The target is a pyridoxamine 5'-phosphate oxidase N-terminal domain-containing protein from unclassified Bacteroidales.

Target sequence: MNKTVELLKKSKVFFLATNEGNLPKVRPFGAVAEINGKVYLSTANNKECFKQIIANPKVQIAAMLDDWKWLRISGTLKLDPAQSSREEMLKQFPLDIYKADDGIFEVLYFTEGTVEIYDEDKVESFEL

Starting nanobody, numbered sequentially along the chain: EVQLVESGGGLVQAGGSLRLSCVASGIIPSDAWLAWYRQPPGNERDWVATIVDERTFYADSVKGRFTVSRDNAKNTLYLQMNSLEPEDTATYYCWDAERDIWGQGTLVTVSS

In silico complex, binder last:
Amino acid sequence: MNKTVELLKKSKVFFLATNEGNLPKVRPFGAVAEINGKVYLSTANNKECFKQIIANPKVQIAAMLDDWKWLRISGTLKLDPAQSSREEMLKQFPLDIYKADDGIFEVLYFTEGTVEIYDEDKVESFEL
Amino acid sequence: EVQLVESGGGLVQAGGSLRLSCVASGIIPSDAWLAWYRQPPGNERDWVATIVDERTFYADSVKGRFTVSRDNAKNTLYLQMNSLEPEDTATYYCWDAERDIWGQGTLVTVSS
């Protein structure tokens, strides 16, 4: 099991930071999955965060962990056009307002990224 | 290492058309994340259009007037700009988002 996906699932809610020009934008996210060894997120193509990612796919995630630890992910997202990936995402994280073929639901995965885990004054780092 | 070189800019009257090209010095993967940005004089770079695989996306200000495309055999990204307006005056840059590589830019001036 992918360590990053496990940590994000345990957090239940993590925060995705995107770019609107020079302005940071941040919102809560809950859906995450491991598909073909990659960390997948989902959104809808009618949301502002999707527009922001499409303009600039470099993003960050922050999440609280157990014992006041927290993580940061810095990485690059990529749109996955395959219907099978959307189906697998909805199988792993059901969202009843979306369907894999509704023309609205989108999935993205990290092509690269660095995970930093902060534990008091210590930082552990690894690649996605 | 891949380099990106834009061309096709110039002076055009409002209502006119231009086609910009961005030629890569190396092979561009067919699923590459490629984008056009523009920087109006004295302003920040603004996103214009993105192509990822076969999907294309546009800023609201250019939707319906601009078309992004690519020719993988020529390692070239295109931006077809129609119905140009003075507000489209800018230096246009192509960007390979995954490799974080920018071209040098090509100037487009739209006169009334």
């Amino acid at each position: 099991m992918n360590k990053t996906v496990e940590l994000l699932k345990k957090s239940k809610v993590f925060f995705l930071a995107t770019n609107e020009g020079n302005l940071p934008k941040v919102r809560p996210f809950g859906a995450v999955a491991e598909i073909n060894g990659k960390v997948y997120l989902s959104t809808a193509n009618n949301k502002e965060c999707f527009k922001q990612i499409i303009a600039n796919p470099k993003v960050q995630i922050a999440a609280m962990l157990d014992d006041w630890k927290w993580l940061r992910i810095s990485g690059t997202l990529k749109l996955d056009p395959a219907q099978s990936s959307r189906e697998e995402m909805l199988k792993q994280f059901p969202l009843d307002i979306y369907k894999a073929d509704d023309g609205i639901f989108e999935v993205l995965y990290f092509t690269e990224g660095t995970v930093e885990i902060y534990d008091e004054d210590k930082v552990e780092s690894f690649e996605l | 290492e891949v380099q990106l070189v834009e061309s096709g800019g110039g002076l055009v009257q409002a209502g006119g058309s231009l086609r910009l090209s961005c030629v890569a010095s190396g092979i561009i993967p067919s699923d590459a994340w490629l984008a056009w940005y523009r920087q109006p004089p004295g302003n920040e770079r603004d996103w214009v259009a993105t192509i990822v695989d076969e999907r294309t996306f546009y800023a609201d200000s250019v939707k319906g007037r601009f078309t992004v495309s690519r020719d993988n055999a020529k390692n070239t990204l295109y931006l077809q700009m129609n119905s140009l307006e003075p507000e489209d005056t800018a230096t246009y840059y192509c960007w390979d988002a995954e490799r974080d590589i920018w071209g040098q830019g090509t100037l487009v001036t739209v006169s009334s």

All structures and binding effects described here are computed predictions, not experimental measurements.

In trial 1, the binder is changed by p.Arg55Tyr/p.Glu98Tyr. Arg55 in CDR2 touches target Leu79 and forms a salt bridge with target Glu106, while Glu98 in CDR3 pairs with target Lys78. What follows for predicted binding is a large impairment. Tyr55 and Tyr98 settle against target Pro81 and Thr76, respectively. Binder Asp53 picks up a salt bridge to target Lys78, apparently too little to offset the lost contacts.

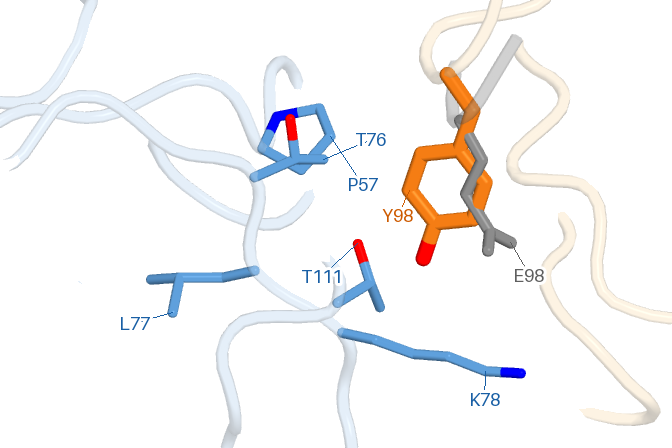
The p.Glu98Tyr site, with the old side chain gray, the new one orange, and target residues including Thr76 and Lys78 blue. Only one of the repeated predictions is pictured each time, with dashes for its possible hydrogen bonds; the description keeps to bonds found in a majority of the models.

Trial 2 introduces p.Asp31Gly/p.Thr50Met/p.Arg55Pro. Asp31 in CDR1 holds target Lys78 by a salt bridge and a backbone hydrogen bond, Thr50 in CDR2 hydrogen-bonds to the backbone of target Ile54, and Arg55 pairs with target Glu106. The mutations make predicted binding much weaker. No reliable bound arrangement emerges, perhaps because three polar side chains disappear together.

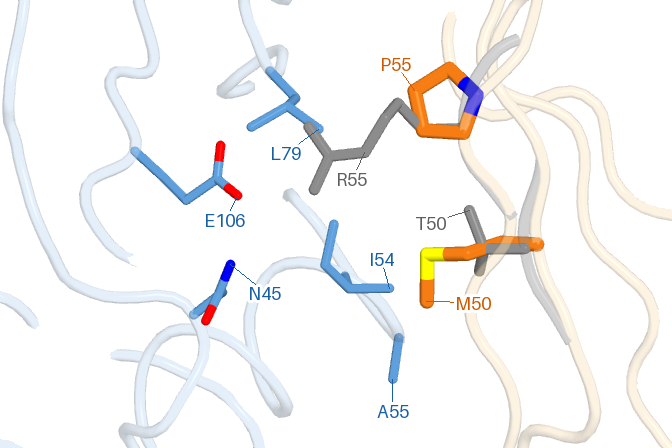
Mutations p.Thr50Met/p.Arg55Pro, overlaid on the earlier design's pose, with target Ile54, Leu79 and Glu106.

Trial 3, p.Asp31Phe/p.Ala32Ile/p.Thr50Asn, replaces the same partners of target Lys78 and Ile54, plus CDR1's Ala32, which only grazes that lysine. The variant is expected to bind far less well than the best design so far. Its placement is uncertain, but bulky hydrophobic groups may be poor company for the lysine's charged tip.

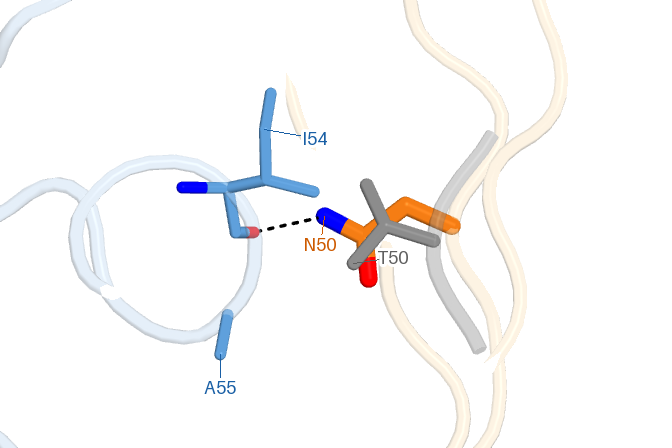
Mutation p.Thr50Asn beside target Ile54 and Ala55.

Trial 4 changes the binder by p.Arg55His/p.Phe57Tyr. Arg55 pairs with target Glu106, and Phe57 in CDR2 rests on target Phe50, Ile54 and Leu79. A severe impairment of binding is predicted. The new contacts are unresolved, though histidine is shorter than arginine and mostly neutral, and tyrosine's hydroxyl may not suit the hydrophobic patch.

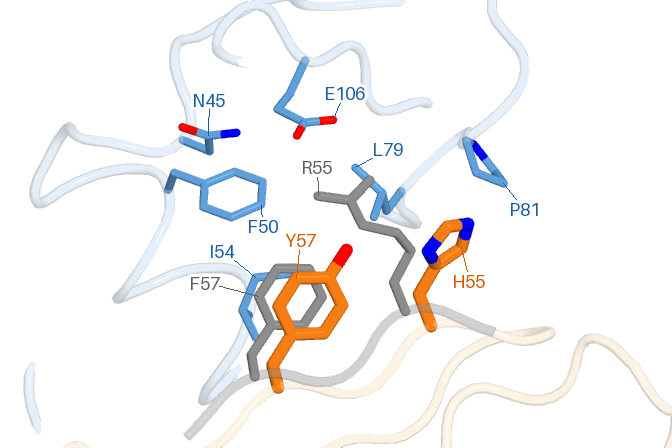
Mutations p.Arg55His/p.Phe57Tyr with target Phe50, Ile54, Leu79 and Glu106.

Trial 5, p.Asp31Lys/p.Glu98Ser, replaces both acidic partners of target Lys78. This makes modelled binding far weaker. The complex cannot be modelled with confidence, plausibly because the target lysine now faces a like charge with neither acid to balance it.

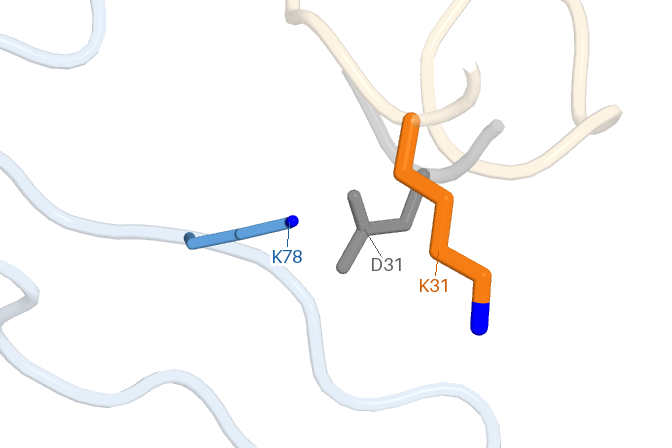
Mutation p.Asp31Lys beside target Lys78.

Trial 6 brings p.Trp33Gln/p.Glu54Gly/p.Glu98Leu. Trp33 in CDR1 lies across target Ile53, Ile54, Pro57 and Lys78, Glu54 in CDR2 has no consistent partner, and Glu98 pairs with target Lys78. Given these mutations, the variant is expected to surpass the starting design in binding, and it becomes the best design so far.

Gln33 hydrogen-bonds to the backbone of target Ile54, and Leu98 rests on target Pro57 and Lys78. Binder Asp53 takes over the salt bridge to that lysine, while binder Asp31 loses its polar bonds to it and binder Trp47 leaves target Ile54. Pairing an amide with exposed backbone and a leucine with the proline ring may explain the gain, but no mutation can be credited alone.

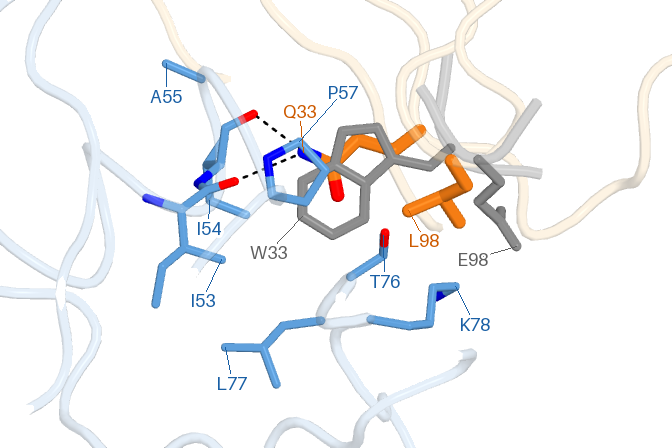
Mutations p.Trp33Gln/p.Glu98Leu with target Ile53, Ile54, Pro57 and Lys78.

In trial 7, this new design is changed by p.Gln33Val/p.Asp100Gln. Gln33 bonds to the backbone of target Ile54, and Asp100 in CDR3 lies against target Lys58. What follows is a large predicted loss of binding. No dependable pose is found. Valine's inability to make a side-chain hydrogen bond may contribute, as may the missing charge.

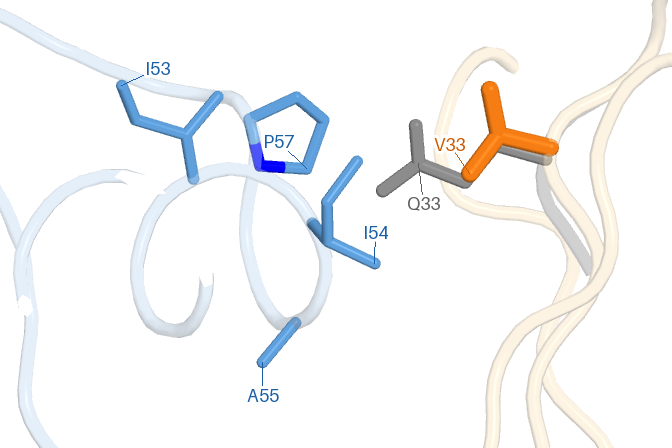
Mutation p.Gln33Val with target Ile53, Ile54, Ala55 and Pro57.

Trial 8 applies p.Ser30Asp/p.Asp53Glu. Ser30 in CDR1 makes no lasting contact, while Asp53 in CDR2 pairs with target Lys78 and touches target Pro81. The mutations make predicted binding stronger, and both are carried forward. Glu53 lies along target Leu79 and Pro81, and the salt bridge to target Lys78 returns to binder Asp31. Binder Glu44 and Trp95 gain packing against target Asn22 and Lys58, respectively. Glutamate's longer reach may help, and Asp30, although it has no steady partner, could add favorable negative charge.

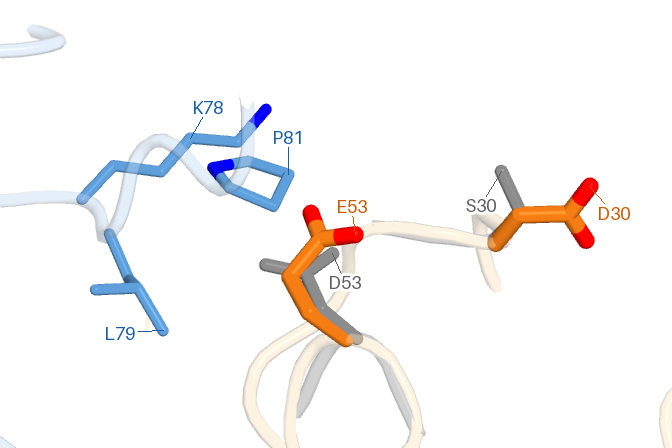
Mutations p.Ser30Asp/p.Asp53Glu with target Lys78, Leu79 and Pro81.

Trial 9 tests p.Asp31Tyr/p.Gln33Val. Asp31 pairs with target Lys78, and Gln33 now bonds to the backbones of target Ile53 and Ile54 while touching target Pro57. The variant is expected to fall far short of the best design so far in binding. Its pose is unclear, but neither replacement can reproduce those polar interactions, a likely cost.

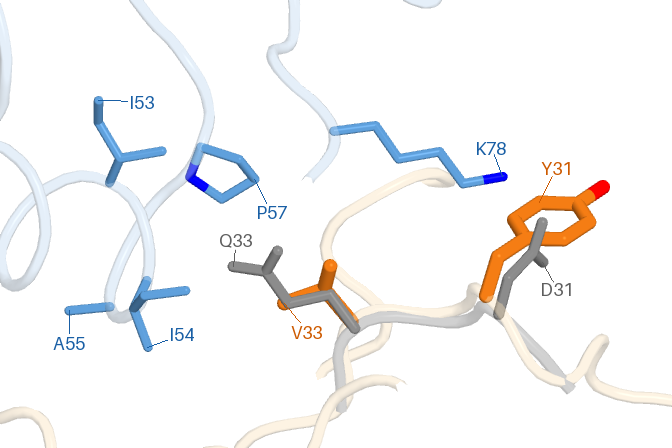
Mutations p.Asp31Tyr/p.Gln33Val, overlaid on the earlier design's pose, with target Ile53, Ile54 and Lys78.

In trial 10, the binder is changed by p.Glu53Ser/p.Leu98Ile. Glu53 touches target Leu79 and Pro81, and Leu98 covers target Pro57 and Lys78. What follows for predicted binding is impairment. Ser53 keeps only target Pro81, and Ile98 trades its packing for a backbone hydrogen bond to target Lys58. That lysine also bonds to the backbone of binder Ala97 but loses its salt bridge with binder Asp100. The new bonds seem not to repay these losses.

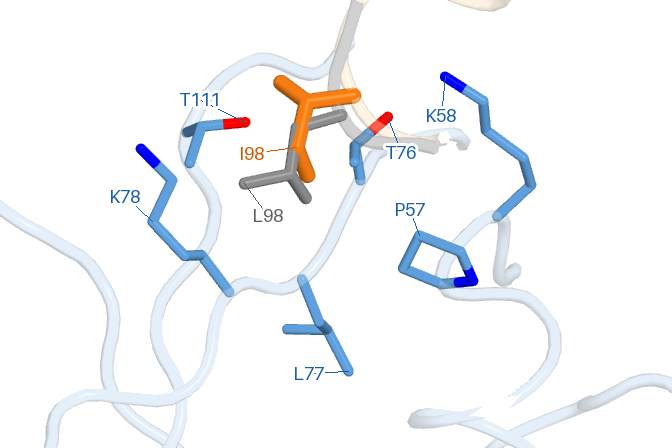
Mutation p.Leu98Ile with target Pro57, Lys58 and Lys78.

Trial 11, p.Asp31Val/p.Thr50Gln/p.Phe57Tyr, alters the salt bridge to target Lys78, a hydrogen bond to target Ile54, and the ring resting on target Phe50 and Ile54. It makes computed binding much weaker. With no trustworthy structure, the lost charge cannot be separated from possible crowding around target Ile54.

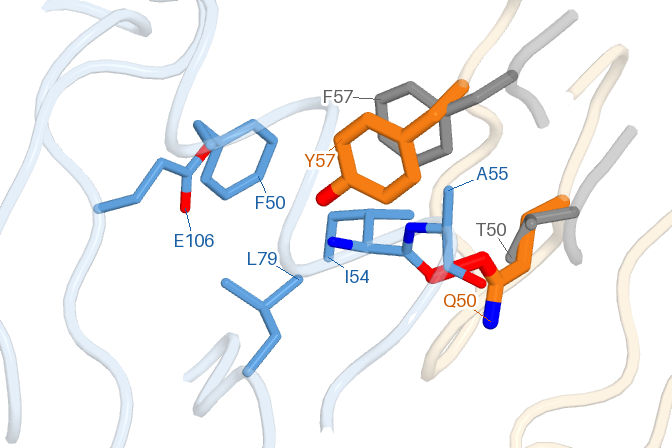
Mutations p.Thr50Gln/p.Phe57Tyr with target Phe50, Ile54 and Ala55.

Trial 12 introduces p.Gln33Ala/p.Phe57Met/p.Ala97Pro. Gln33 bonds to the target backbone, Phe57 meets target Phe50 and Ile54, and Ala97 in CDR3 touches target Pro57. Binding is expected to fall well below that of the best design so far. The binder finds no definite placement. Losing an amide and an aromatic ring may matter, and proline could distort CDR3.

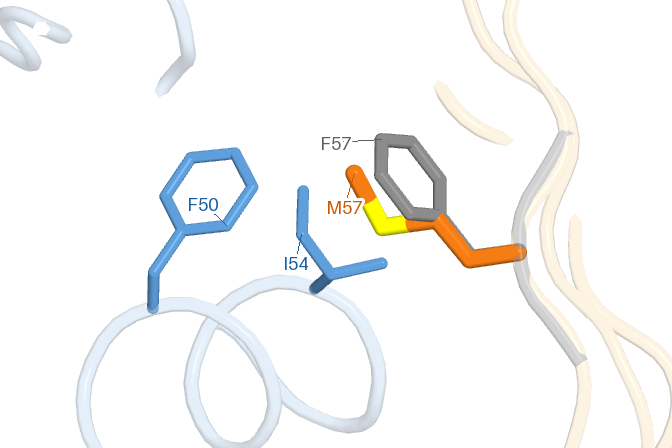
Mutation p.Phe57Met, overlaid on the earlier design's pose, with target Phe50 and Ile54.

Trial 13 changes CDR3 by p.Trp95Phe/p.Leu98Thr/p.Asp100Val. Trp95 spans target Asn56, Pro57 and Lys58, Leu98 covers target Pro57 and Lys78, and Asp100 forms a salt bridge with target Lys58. The predicted consequence is greatly impaired binding. The new contacts cannot be assigned, but the loop probably suffers from less hydrophobic surface and a missing charge.

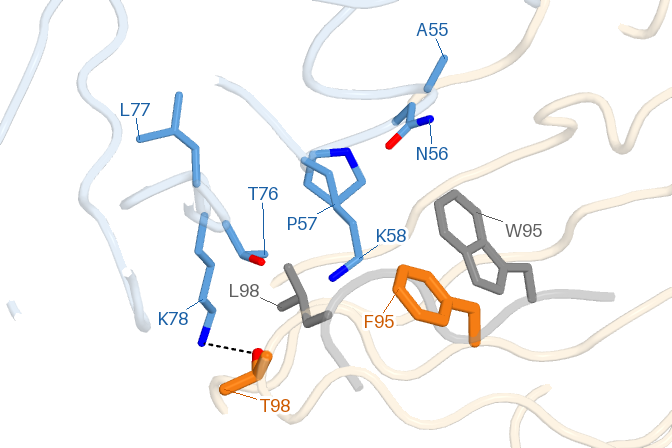
Mutations p.Trp95Phe/p.Leu98Thr with target Asn56, Pro57, Lys58 and Lys78.

Trial 14, p.Leu98Val/p.Asp100Asn, shortens the side chain on target Pro57 and Lys78 and neutralizes the partner of target Lys58. This makes predicted binding far weaker. Val98 merely brushes the target, Asn100 touches target Lys58 without a salt bridge, and binder Gln33 loses its bond to target Ile53. Gains elsewhere, including a salt bridge from binder Glu53 to target Lys78, do not compensate, suggesting that reach or charge in CDR3 matters more.

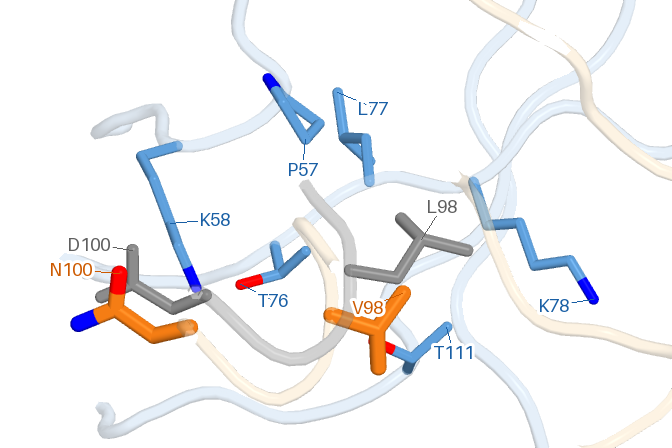
Mutations p.Leu98Val/p.Asp100Asn with target Pro57, Lys58, Thr76 and Lys78.

Trial 15 applies p.Glu53Trp/p.Ala97Trp. Glu53 lies on target Leu79 and Pro81, and Ala97 on target Pro57. The variant is expected to trail the best design so far in binding by a wide margin. No convincing complex results, possibly because the large indole rings lack room.

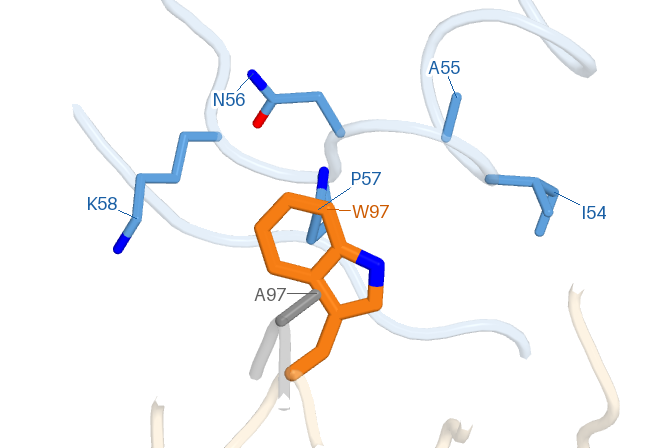
Mutation p.Ala97Trp with target Asn56, Pro57 and Lys58.

In trial 16, the binder is changed by p.Val52Met/p.Trp95Leu. Val52 in CDR2 only skims target Ile54 and Leu79, whereas Trp95 spans target Asn56 to Lys58. A large impairment of modelled binding follows. Met52 reaches target Lys78 and Leu79, but Leu95 has no stable contact and binder Gln33 loses much of its hold. The tryptophan's broad ring may help seat its neighbors.

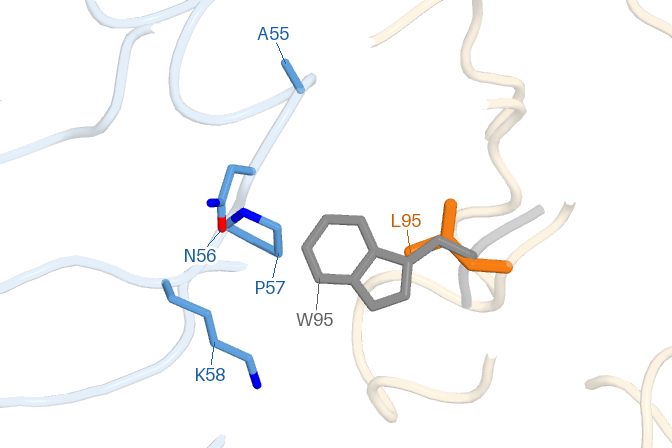
Mutation p.Trp95Leu with target Asn56, Pro57 and Lys58.

Trial 17, p.Arg55Ile/p.Ala97Leu, replaces the charged partner of target Glu106 and the small residue on target Pro57. It makes predicted binding much weaker. Ile55 touches target Pro81 instead, and Leu97 stays on target Pro57. Binder Val52 and Phe57 gain contact with target Leu79, but binder Gln33 loses its packing and its bond to target Ile53. The missing salt bridge, crowding by leucine, or both may be responsible.

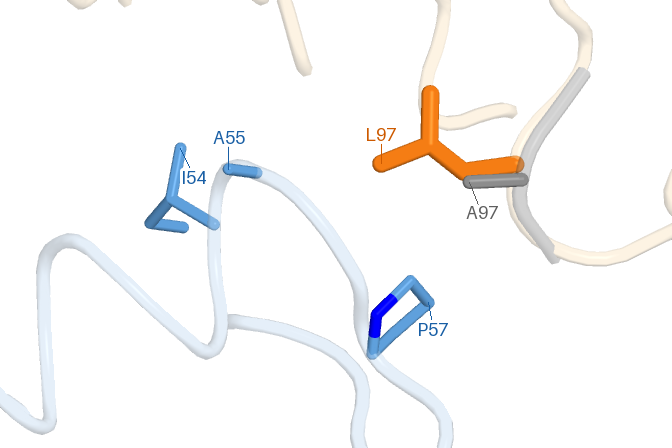
Mutation p.Ala97Leu with target Ile54, Ala55 and Pro57.

Trial 18 tests p.Asp31Tyr/p.Glu53Gln. Asp31 pairs with target Lys78, and Glu53 rests on target Leu79 and Pro81. The variant is expected to fall far short of the best design so far in binding. Its bound geometry is uncertain, but removing both acids near the lysine is a plausible cause.

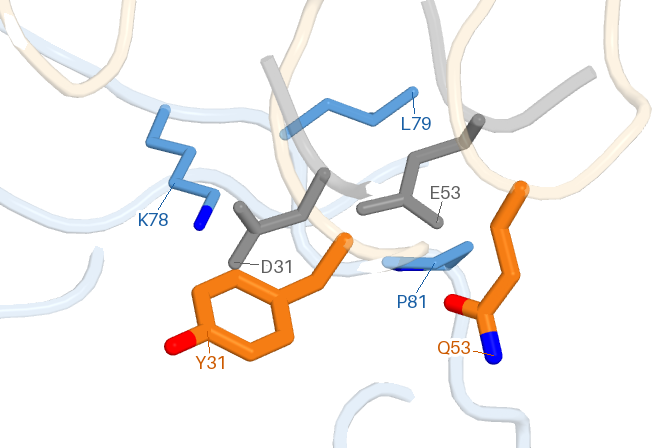
Mutations p.Asp31Tyr/p.Glu53Gln with target Lys78, Leu79 and Pro81.

The best design overall comes from trial 8. It carries p.Ser30Asp/p.Trp33Gln/p.Asp53Glu/p.Glu54Gly/p.Glu98Leu, has a confidently modelled interface, and is predicted to bind far better than the start.

Final sequence: EVQLVESGGGLVQAGGSLRLSCVASGIIPDDAQLAWYRQPPGNERDWVATIVEGRTFYADSVKGRFTVSRDNAKNTLYLQMNSLEPEDTATYYCWDALRDIWGQGTLVTVSS

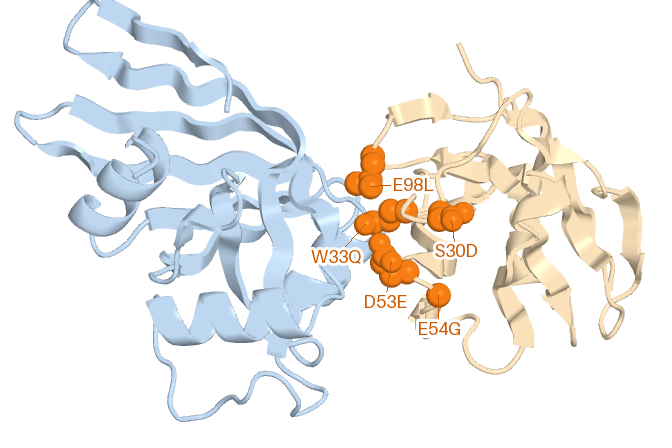
The final complex, with the target pale blue, the binder pale orange, and side chains that differ from the start as orange spheres.

The predictions favor a binder that answers the target's charges, with Asp31 facing target Lys78, Arg55 facing target Glu106, and Asp100 facing target Lys58. They also favor hydrogen-bond donors for the target backbone from Ile53 to Ala55, supplied by binder Gln33, Thr50 and framework Tyr37. Framework Glu44 and Trp47 add contacts with target Asn22 and Ala55, respectively.

For packing, the preferred binder sets aromatic Phe57 on target Phe50 and Ile54, and long, acidic Glu53 along target Leu79 and Pro81. It surrounds target Pro57 with a broad Trp95, a small Ala97 and a hydrophobic Leu98.

Because the mutations always come in groups, each preference is an inference. The predictions argue against stripping acids from around target Lys78 and Lys58, replacing binder Arg55, Thr50 or Phe57, or exchanging binder Gln33 for a small nonpolar residue. Within CDR3, they disfavor shrinking Trp95, enlarging Ala97, or swapping Leu98 for a beta-branched side chain.